User: A tyrosine on one of the target's helices lies against a cluster of binder side chains. The target is an HTH tetR-type domain-containing protein from Bacillota, and the binder is a 67-residue minibinder.

Target sequence: MDKKKRMTKENRRNHIINAAMERFLEASYHTTTTASIAKAAGISEVTLYRYFSSKEELFRAVIEPVLSESLEEIEENIQEESFDPTIKLKHIIKNRILFISKNHKMITLILRERKINPAIIPFDYIERTHSLLESAAEEAGIKIENKELTLRMLIGSIISFLYFPEKDSEKIEHYVNQLIVMLKNN

Starting binder: SEEREQARRFYERAIENGLPNSKGALFSYFFPQLAAGEDPESLLEEAAEYGPEQAELLRELIERIRE

Here is the predicted structure of the unmutated complex.
């Protein structure tokens, strides 16, 4: 419909973020230069620096939407009420797998940079996810004596979708059902 | 280690229960060993003892880690 022909400051900023995202995903954070991002955005490097003081600041802006979506989903899962704790646990696991599968390239990029620069992610999504899963597993009646193994298997099963992404919701639900059966019988 | 042994038993149970969960269990057992620098060929030989499909899954994991 109505497309602005003149770039506003906000529209220019978002254009730079999108160009940077494509470059980071194609190459990596470390091999991507601000010069290459400026070229991809159709601007000078001087202009790029008027919007972002560093490659790191630009990277934070690139990853912000994925991190914000993840936090929002985690908060919704915490506040979700269910009469059946097992159903709640399955829903949490399924939603985490869907999120990771949808965003596997961005999450991999984020995790690789976090290894080098832990401060790049200001909120510990890993710790929040661990706490949510631990609480939900306990409510679902998974045995206390197998708690450490259970968390390792749950986290490993979810994280494996970075490398084996799956977008079919029915296949994920089947996987989650089988996983819960195995954990309760372990 | 005790953690490795527990992860191996879980992986074996996933295989026995028909594979929908074996990718996650395979990851939980082998990824820490790969991250610690264990020889990929030795791990592939171990996975092959559980079946050629397990060796193929582990080979895929190794390739995806390099990406």
């Amino acid at each position: 419909m109505d497309k602005k022909k003149r770039m506003t400051k906000e529209n220019r900023r978002n254009h730079i973020i999108n160009a940077a995202m494509e470059r980071f995903l194609e190459a990596s954070y470390h091999t991507t230069t601000t010069a290459s991002i400026a070229k991809a955005a159709g601007i000078s490097e001087v202009t790029l620096y008027r919007y972002f003081s560093s490659k790191e600041e630009l990277f934070r802006a690139v990853i912000e939407p994925v991190l914000s979506e993840s936090l929002e989903e985690i908060e919704e899962n915490i506040q979700e009420e269910s009469f059946d704790p097992t159903i709640k646990l399955k829903h949490i696991i399924k939603n985490r797998i869907l999120f990771i599968s949808k965003n596997h390239k961005m999450i991999t990029l984020i995790l690789r940079e976090r290894k080098i620069n832990p401060a790049i992610i200001p909120f510990d999504y890993i710790e929040r996810t661990h706490s949510l899963l631990e609480s939900a597993a306990e409510e679902a009646g998974i045995k206390i004596e197998n708690k450490e193994l259970t968390l390792r298997m749950l986290i490993g099963s979810i994280i494996s979708f970075l490398y084996f992404p799956e977008k079919d919701s029915e296949k994920i639900e089947h996987y989650v059902n089988q996983l819960i059966v195995m954990l309760k019988n372990n | 280690s005790e953690e490795r042994e527990q992860a191996r038993r879980f992986y074996e149970r996933a295989i026995e229960n028909g594979l929908p969960n074996s990718k996650g269990a395979l990851f939980s057992y082998f990824f820490p060993q790969l991250a610690a620098g264990e020889d990929p060929e030795s791990l592939l030989e171990e996975a092959a003892e559980y079946g050629p499909e397990q060796a193929e899954l582990l080979r895929e994991l190794i390739e995806r880690i390099r990406e």

How should I read the site?

Advisor: That tyrosine is Y163, on a largely helical surface that also includes M153 and M182. Residues numbered above 100 are the target's, and the rest are the binder's. All structures and binding outcomes here come from computation, not measurement. Each variant is compared with the parent sequence, the best design so far.

User: E3, in the binder's first helix, forms a salt bridge with R152. Does E3->F damage the interface?

Advisor: Yes, predicted binding suffers, so the parent sequence stays. The ring rests against R152 and M153, but the salt bridge goes, and N21 loses packing against Q178 and M182. Those losses may outweigh the gain.

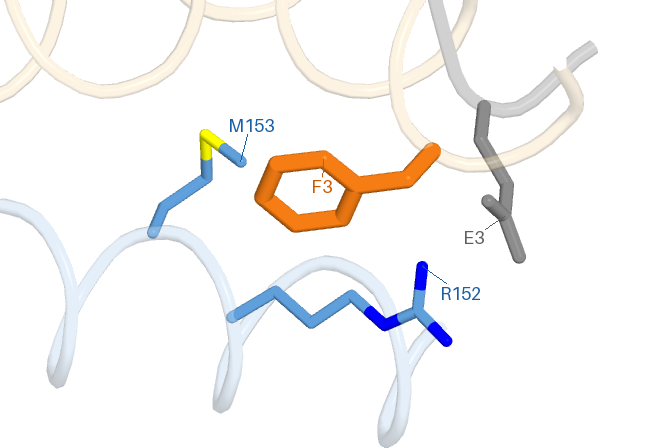
E3->F beside R152 and M153, with the old side chain gray, the new one orange and target residues blue. In every panel, a dashed line is a polar contact in that particular model; a bond that most other predictions lack is treated as absent in the text.

User: S28, in the second helix, touches M153. Does binding go down after S28->N?

Advisor: No, predicted binding rises sharply, and this becomes the parent sequence. Asparagine fits against M153 and G156 and hydrogen-bonds to S157 and the M153 backbone. Its longer amide probably reaches partners that serine cannot. E2 also picks up N146 and L149.

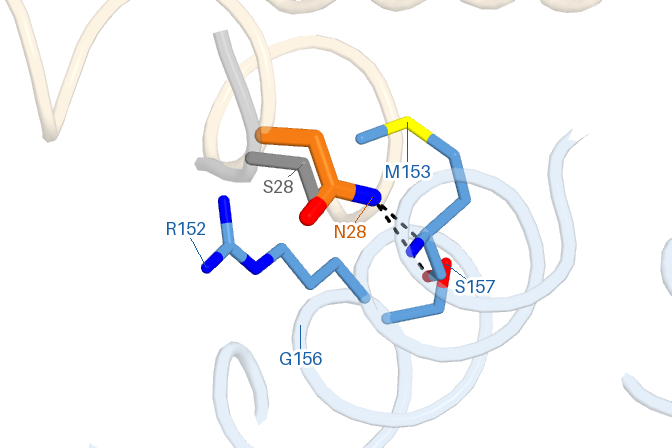
S28->N with R152, M153, G156 and S157.

User: E3 touches L149 and pairs with R152. N21, in the second helix, touches Y175 and M182 and hydrogen-bonds to Q178. True or false: E3->F with N21->V binds less tightly than the parent sequence.

Advisor: False, it is predicted to bind more tightly, and both substitutions carry forward. F3 covers L149, R152 and M153, while V21 meets Q178 and L179. Nonpolar side chains plausibly suit these partly greasy patches. Since E3->F alone hurt earlier, its value may depend on N28 or V21.

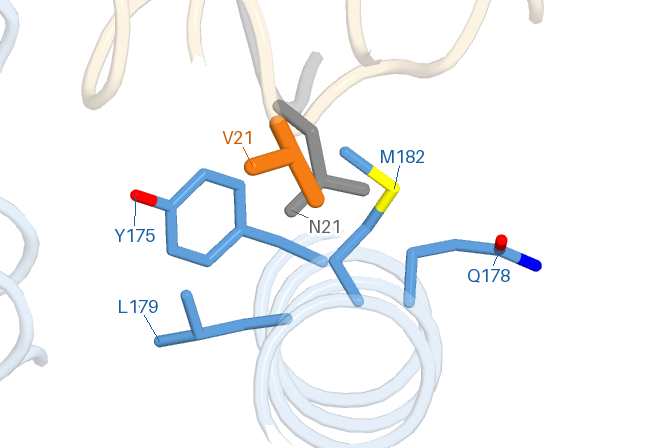
N21->V with Y175, Q178, L179 and M182.

User: In the fourth helix, L61 and R64 both lean on Y163, and R64 hydrogen-bonds to its backbone. Do L61->R and R64->Q together harm the interface?

Advisor: Yes, predicted binding suffers badly, and the pair is dropped. The binder has no reliable placement, so new contacts cannot be read. A charge replacing leucine beside the ring may be costly, but neither substitution is isolated.

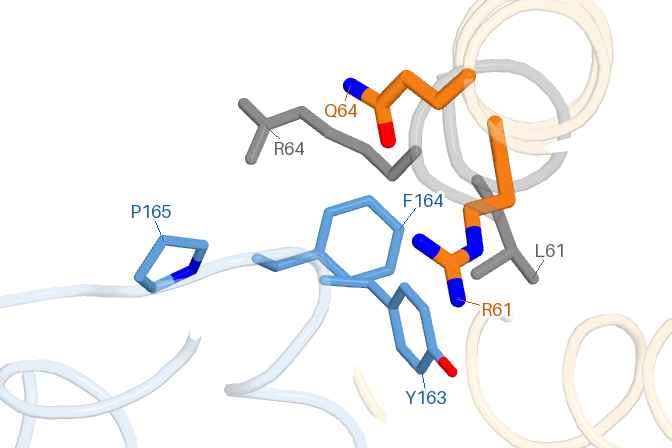
L61->R and R64->Q near Y163, F164 and P165, with the variant overlaid on the earlier design's pose.

User: F27, in the second helix, lies against G156, I159, S160 and Y163. Does F27->Y lower binding?

Advisor: No, predicted binding stays level, and F27 remains. Tyrosine meets the same residues, suggesting that the ring does the work and the hydroxyl adds little.

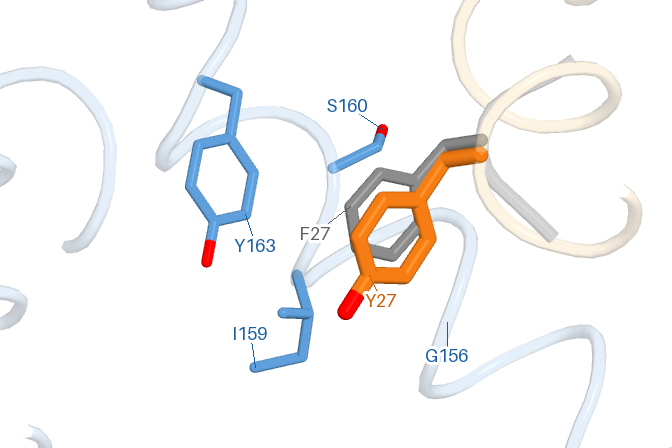
F27->Y with G156, I159, S160 and Y163.

User: F3 covers L149, R152 and M153. True or false: F3->L weakens binding.

Advisor: True, binding is computed to be weaker, so F3 stays. Leucine keeps L149 and R152 but misses M153. The larger ring seems better able to span this patch.

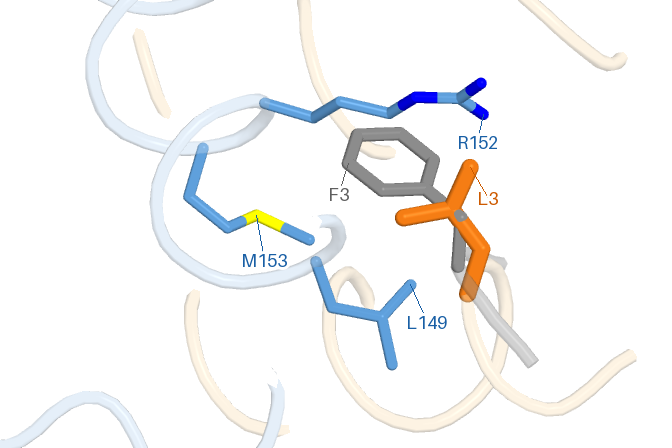
F3->L with L149, R152 and M153.

User: N17, in the first helix, grazes M182, and P32, in the second, grazes R152. Do N17->F and P32->W together damage the interface?

Advisor: Yes, predicted binding suffers greatly, and neither is kept. The binder's position becomes uncertain. Bulky rings may crowd these margins, though the blame cannot be divided.

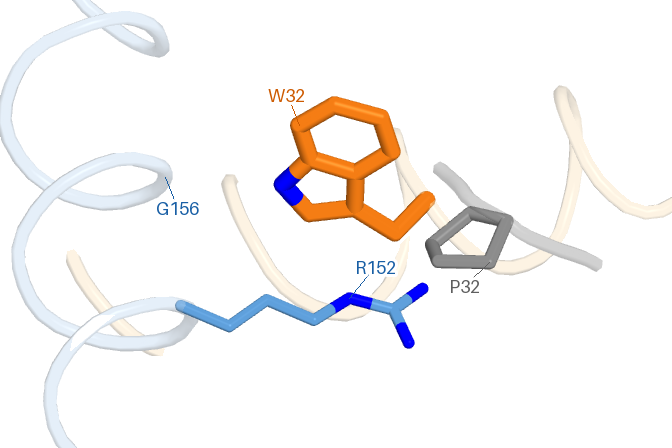
P32->W near R152 and G156, with the variant overlaid on the earlier design's pose.

User: E2, at the start of the first helix, hydrogen-bonds to N146 and touches L149. Does binding fall after E2->V?

Advisor: No, it is expected to stay level, and the parent sequence is unchanged. Valine keeps L149 without the hydrogen bond, so that bond probably contributes little.

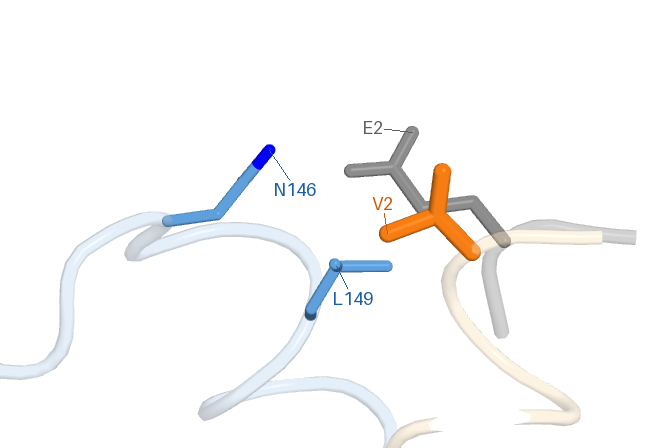
E2->V with N146 and L149.

User: With E2 on N146 and L149, and F3 on L149, R152 and M153, true or false: E2->Y plus F3->S binds less tightly.

Advisor: True, the prediction is weaker, and both are discarded. Y2 reaches R152, S3 has no lasting target contact, and P20 loses H174. Removing the F3 ring is a plausible cause, though Y2 may contribute.

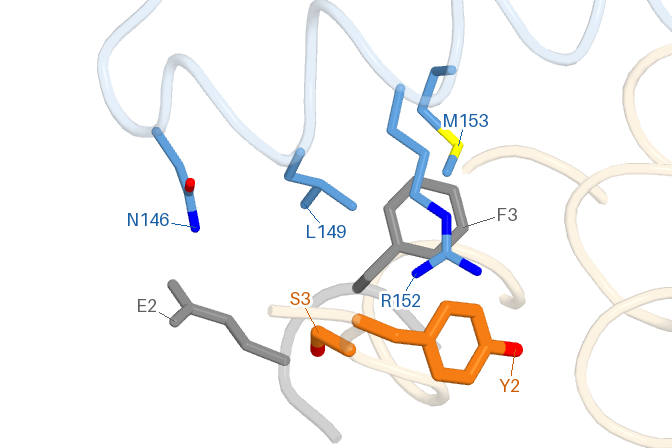
E2->Y and F3->S with N146, L149, R152 and M153.

User: N28 sits against M153 and G156, hydrogen-bonding to S157 and the M153 backbone. Does N28->P hurt the interface?

Advisor: Yes, predicted binding suffers severely, so N28 stays. Proline still touches M153 and G156 but makes neither hydrogen bond, and it may distort the helix. New contacts from A7 to M153 and L61 to F164 apparently cannot compensate.

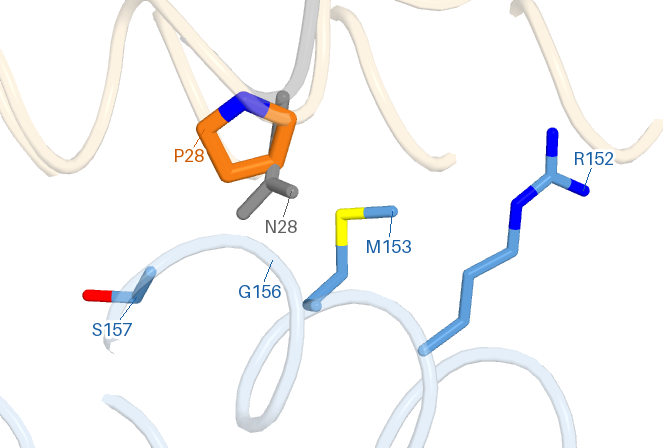
N28->P with R152, M153, G156 and S157.

User: F3 spans L149, R152 and M153, while P20, in the second helix, rests on H174 and Q178. Does binding drop with F3->S and P20->E?

Advisor: Yes, modelled binding drops, and the pair is set aside. S3 hydrogen-bonds to R152, E20 only brushes Y175, and E2 leaves L149. Even with a new backbone hydrogen bond from N17 to Q178, polar contacts seem a poor trade for the lost packing.

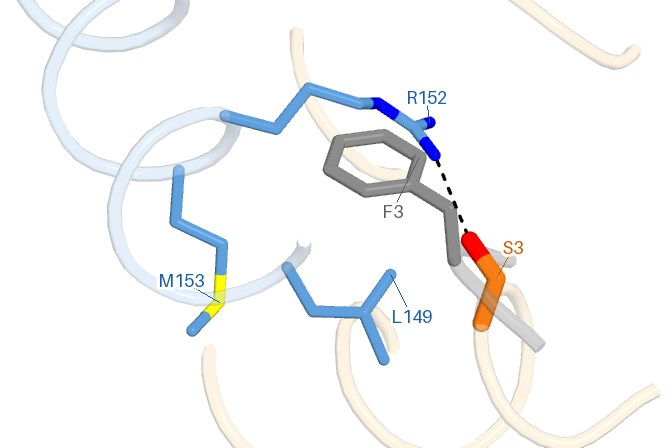
F3->S with L149, R152 and M153.

User: L19, in a loop, lies against M182. True or false: L19->S binds less tightly.

Advisor: False, it is predicted to bind more tightly and becomes the parent sequence. Serine only skims Q178 and M182, and Q6 loses L149, so the contacts do not explain the gain. A small polar residue may simply suit the loop.

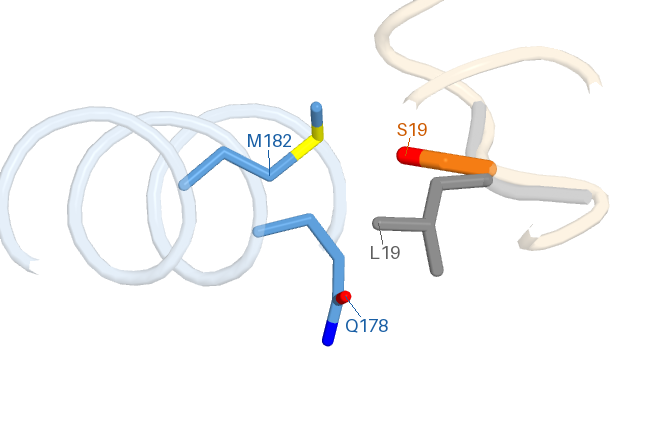
L19->S with Q178 and M182.

User: F31, in the second helix, touches Y163, as does R64, which also hydrogen-bonds to its backbone. Do F31->M and R64->W together damage the interface?

Advisor: Yes, predicted binding suffers heavily, and neither carries forward. The binder shifts, and neither new residue holds a target contact. F10 loses L183, R13 loses packing on M182, and E60 loses F164. Disturbing the cluster around Y163 may unseat the wider interface.

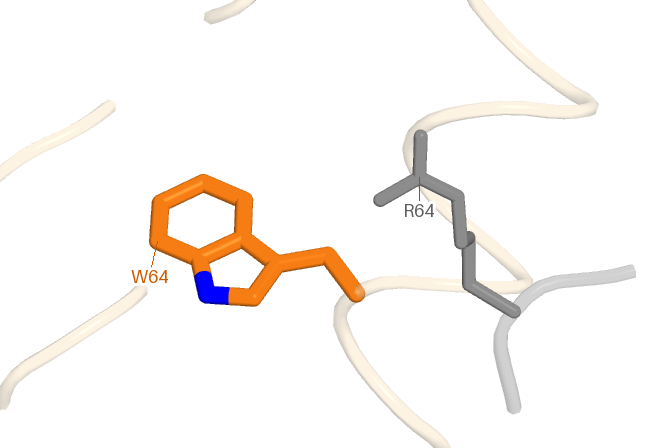
R64->W, with the old binder overlaid on the new pose and no target residue close enough to draw.

User: F10, in the first helix, contacts M153, M182 and L183. V21 contacts Y175, Q178, L179 and M182. Does binding go down with F10->A and V21->A?

Advisor: Yes, predicted binding goes down, so F10 and V21 stay. A10 keeps only M182, and A21 only Y175 and Q178, while R13 and A14 lose packing against M182. The alanines probably leave this hydrophobic surface underfilled, though their separate costs are unknown.

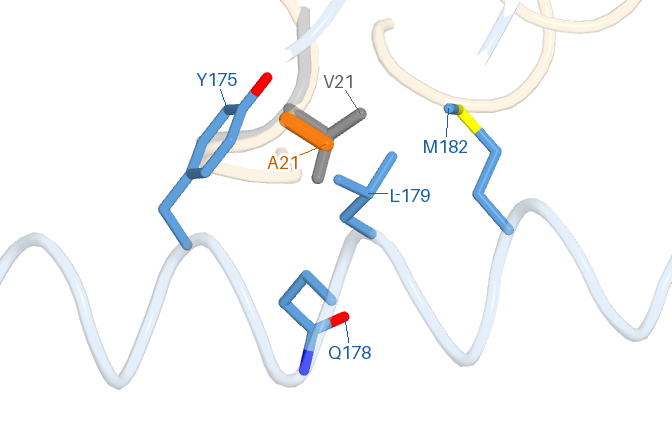
V21->A with Y175, Q178, L179 and M182.

User: R64 lies along Y163 and hydrogen-bonds to its backbone. True or false: R64->N weakens binding.

Advisor: False, predicted binding is roughly equal, and R64 is retained. Asparagine preserves both interactions, and L61 gains F164. The hydrogen bond and fit may matter more than the positive charge.

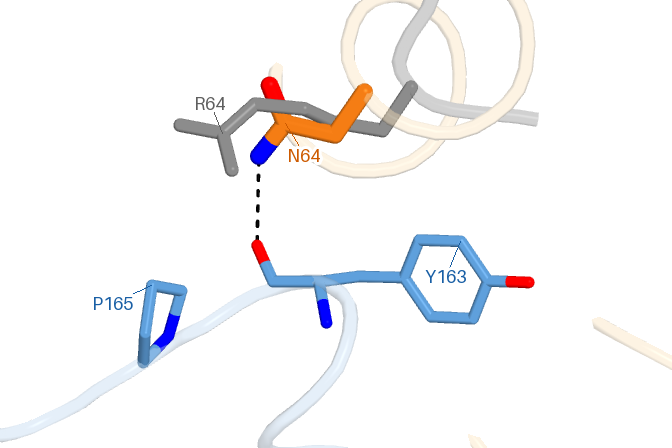
R64->N with Y163 and P165.

User: F3 covers L149, R152 and M153, and the terminal E67 hydrogen-bonds through its backbone to R112. Do F3->E and E67->R together harm the interface?

Advisor: Yes, binding is expected to suffer, and the parent sequence stands. E3 touches L149 and restores the R152 salt bridge but misses M153, while R67 keeps the backbone bond. This fits the ring's value in this background, although placing arginine near R112 could also cost something.

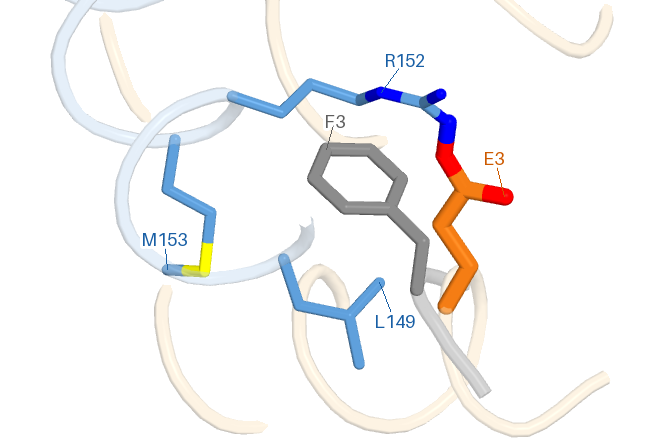
F3->E with L149, R152 and M153.

User: E2 now just rests against L149. Does E2->P reduce binding?

Advisor: No, computed binding stays level, and E2 is kept. Proline makes only glancing contact with L149, which Q6 regains. A helix's first turn generally accommodates proline, which may explain the tolerance.

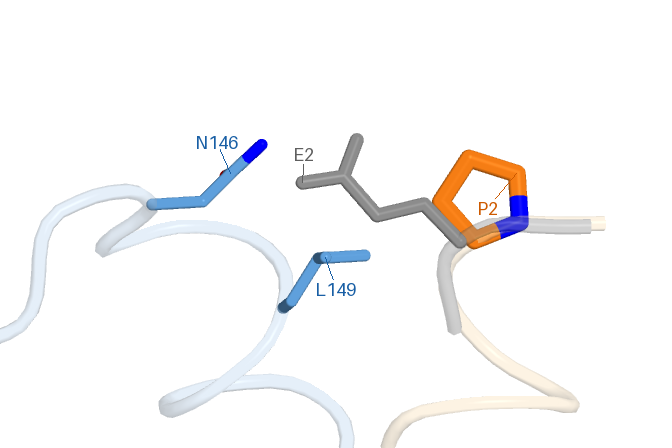
E2->P with N146 and L149.

User: L44, in the third helix, has no persistent target contact. True or false: L44->V binds less tightly.

Advisor: False, predicted binding is about equal, and L44 stays. Valine also makes no lasting contact, so this conservative substitution probably leaves the interface undisturbed.

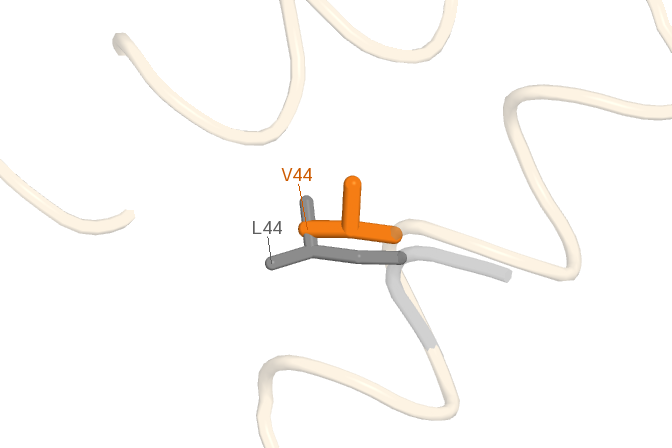
L44->V, with no target residue close enough to draw.

User: Which design is best overall, and what does this target want?

Advisor: The best carries E3->F, L19->S, N21->V and S28->N. It is predicted to bind far better than the starting binder, with a confidently modelled interface.

Final binder: SEFREQARRFYERAIENGSPVSKGALFNYFFPQLAAGEDPESLLEEAAEYGPEQAELLRELIERIRE

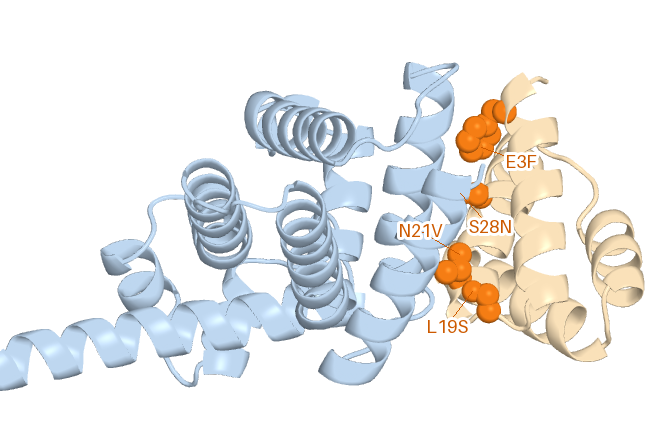
The final complex, with the target pale blue, the binder pale orange and side chains that differ from the start as orange spheres.

The predictions favor a polar anchor amid hydrophobic packing. The anchor is N28, whose amide reaches S157 and the M153 backbone. Around it, they favor F3 across L149, R152 and M153, at least alongside N28 and V21, and nonpolar side chains larger than alanine at positions 10 and 21, considered together, over L179, M182 and L183.

Y163 is best left surrounded by F31, L61, I65, a phenylalanine or tyrosine at 27, and a hydrogen-bond donor such as arginine or asparagine at 64. Serine is preferred to leucine at 19, while positions 2 and 44 tolerate the single substitutions tried.

The predictions disfavor proline at 28, smaller side chains in place of F3, paired bulky rings at 17 and 32, and the paired substitutions that disrupt the cluster around Y163.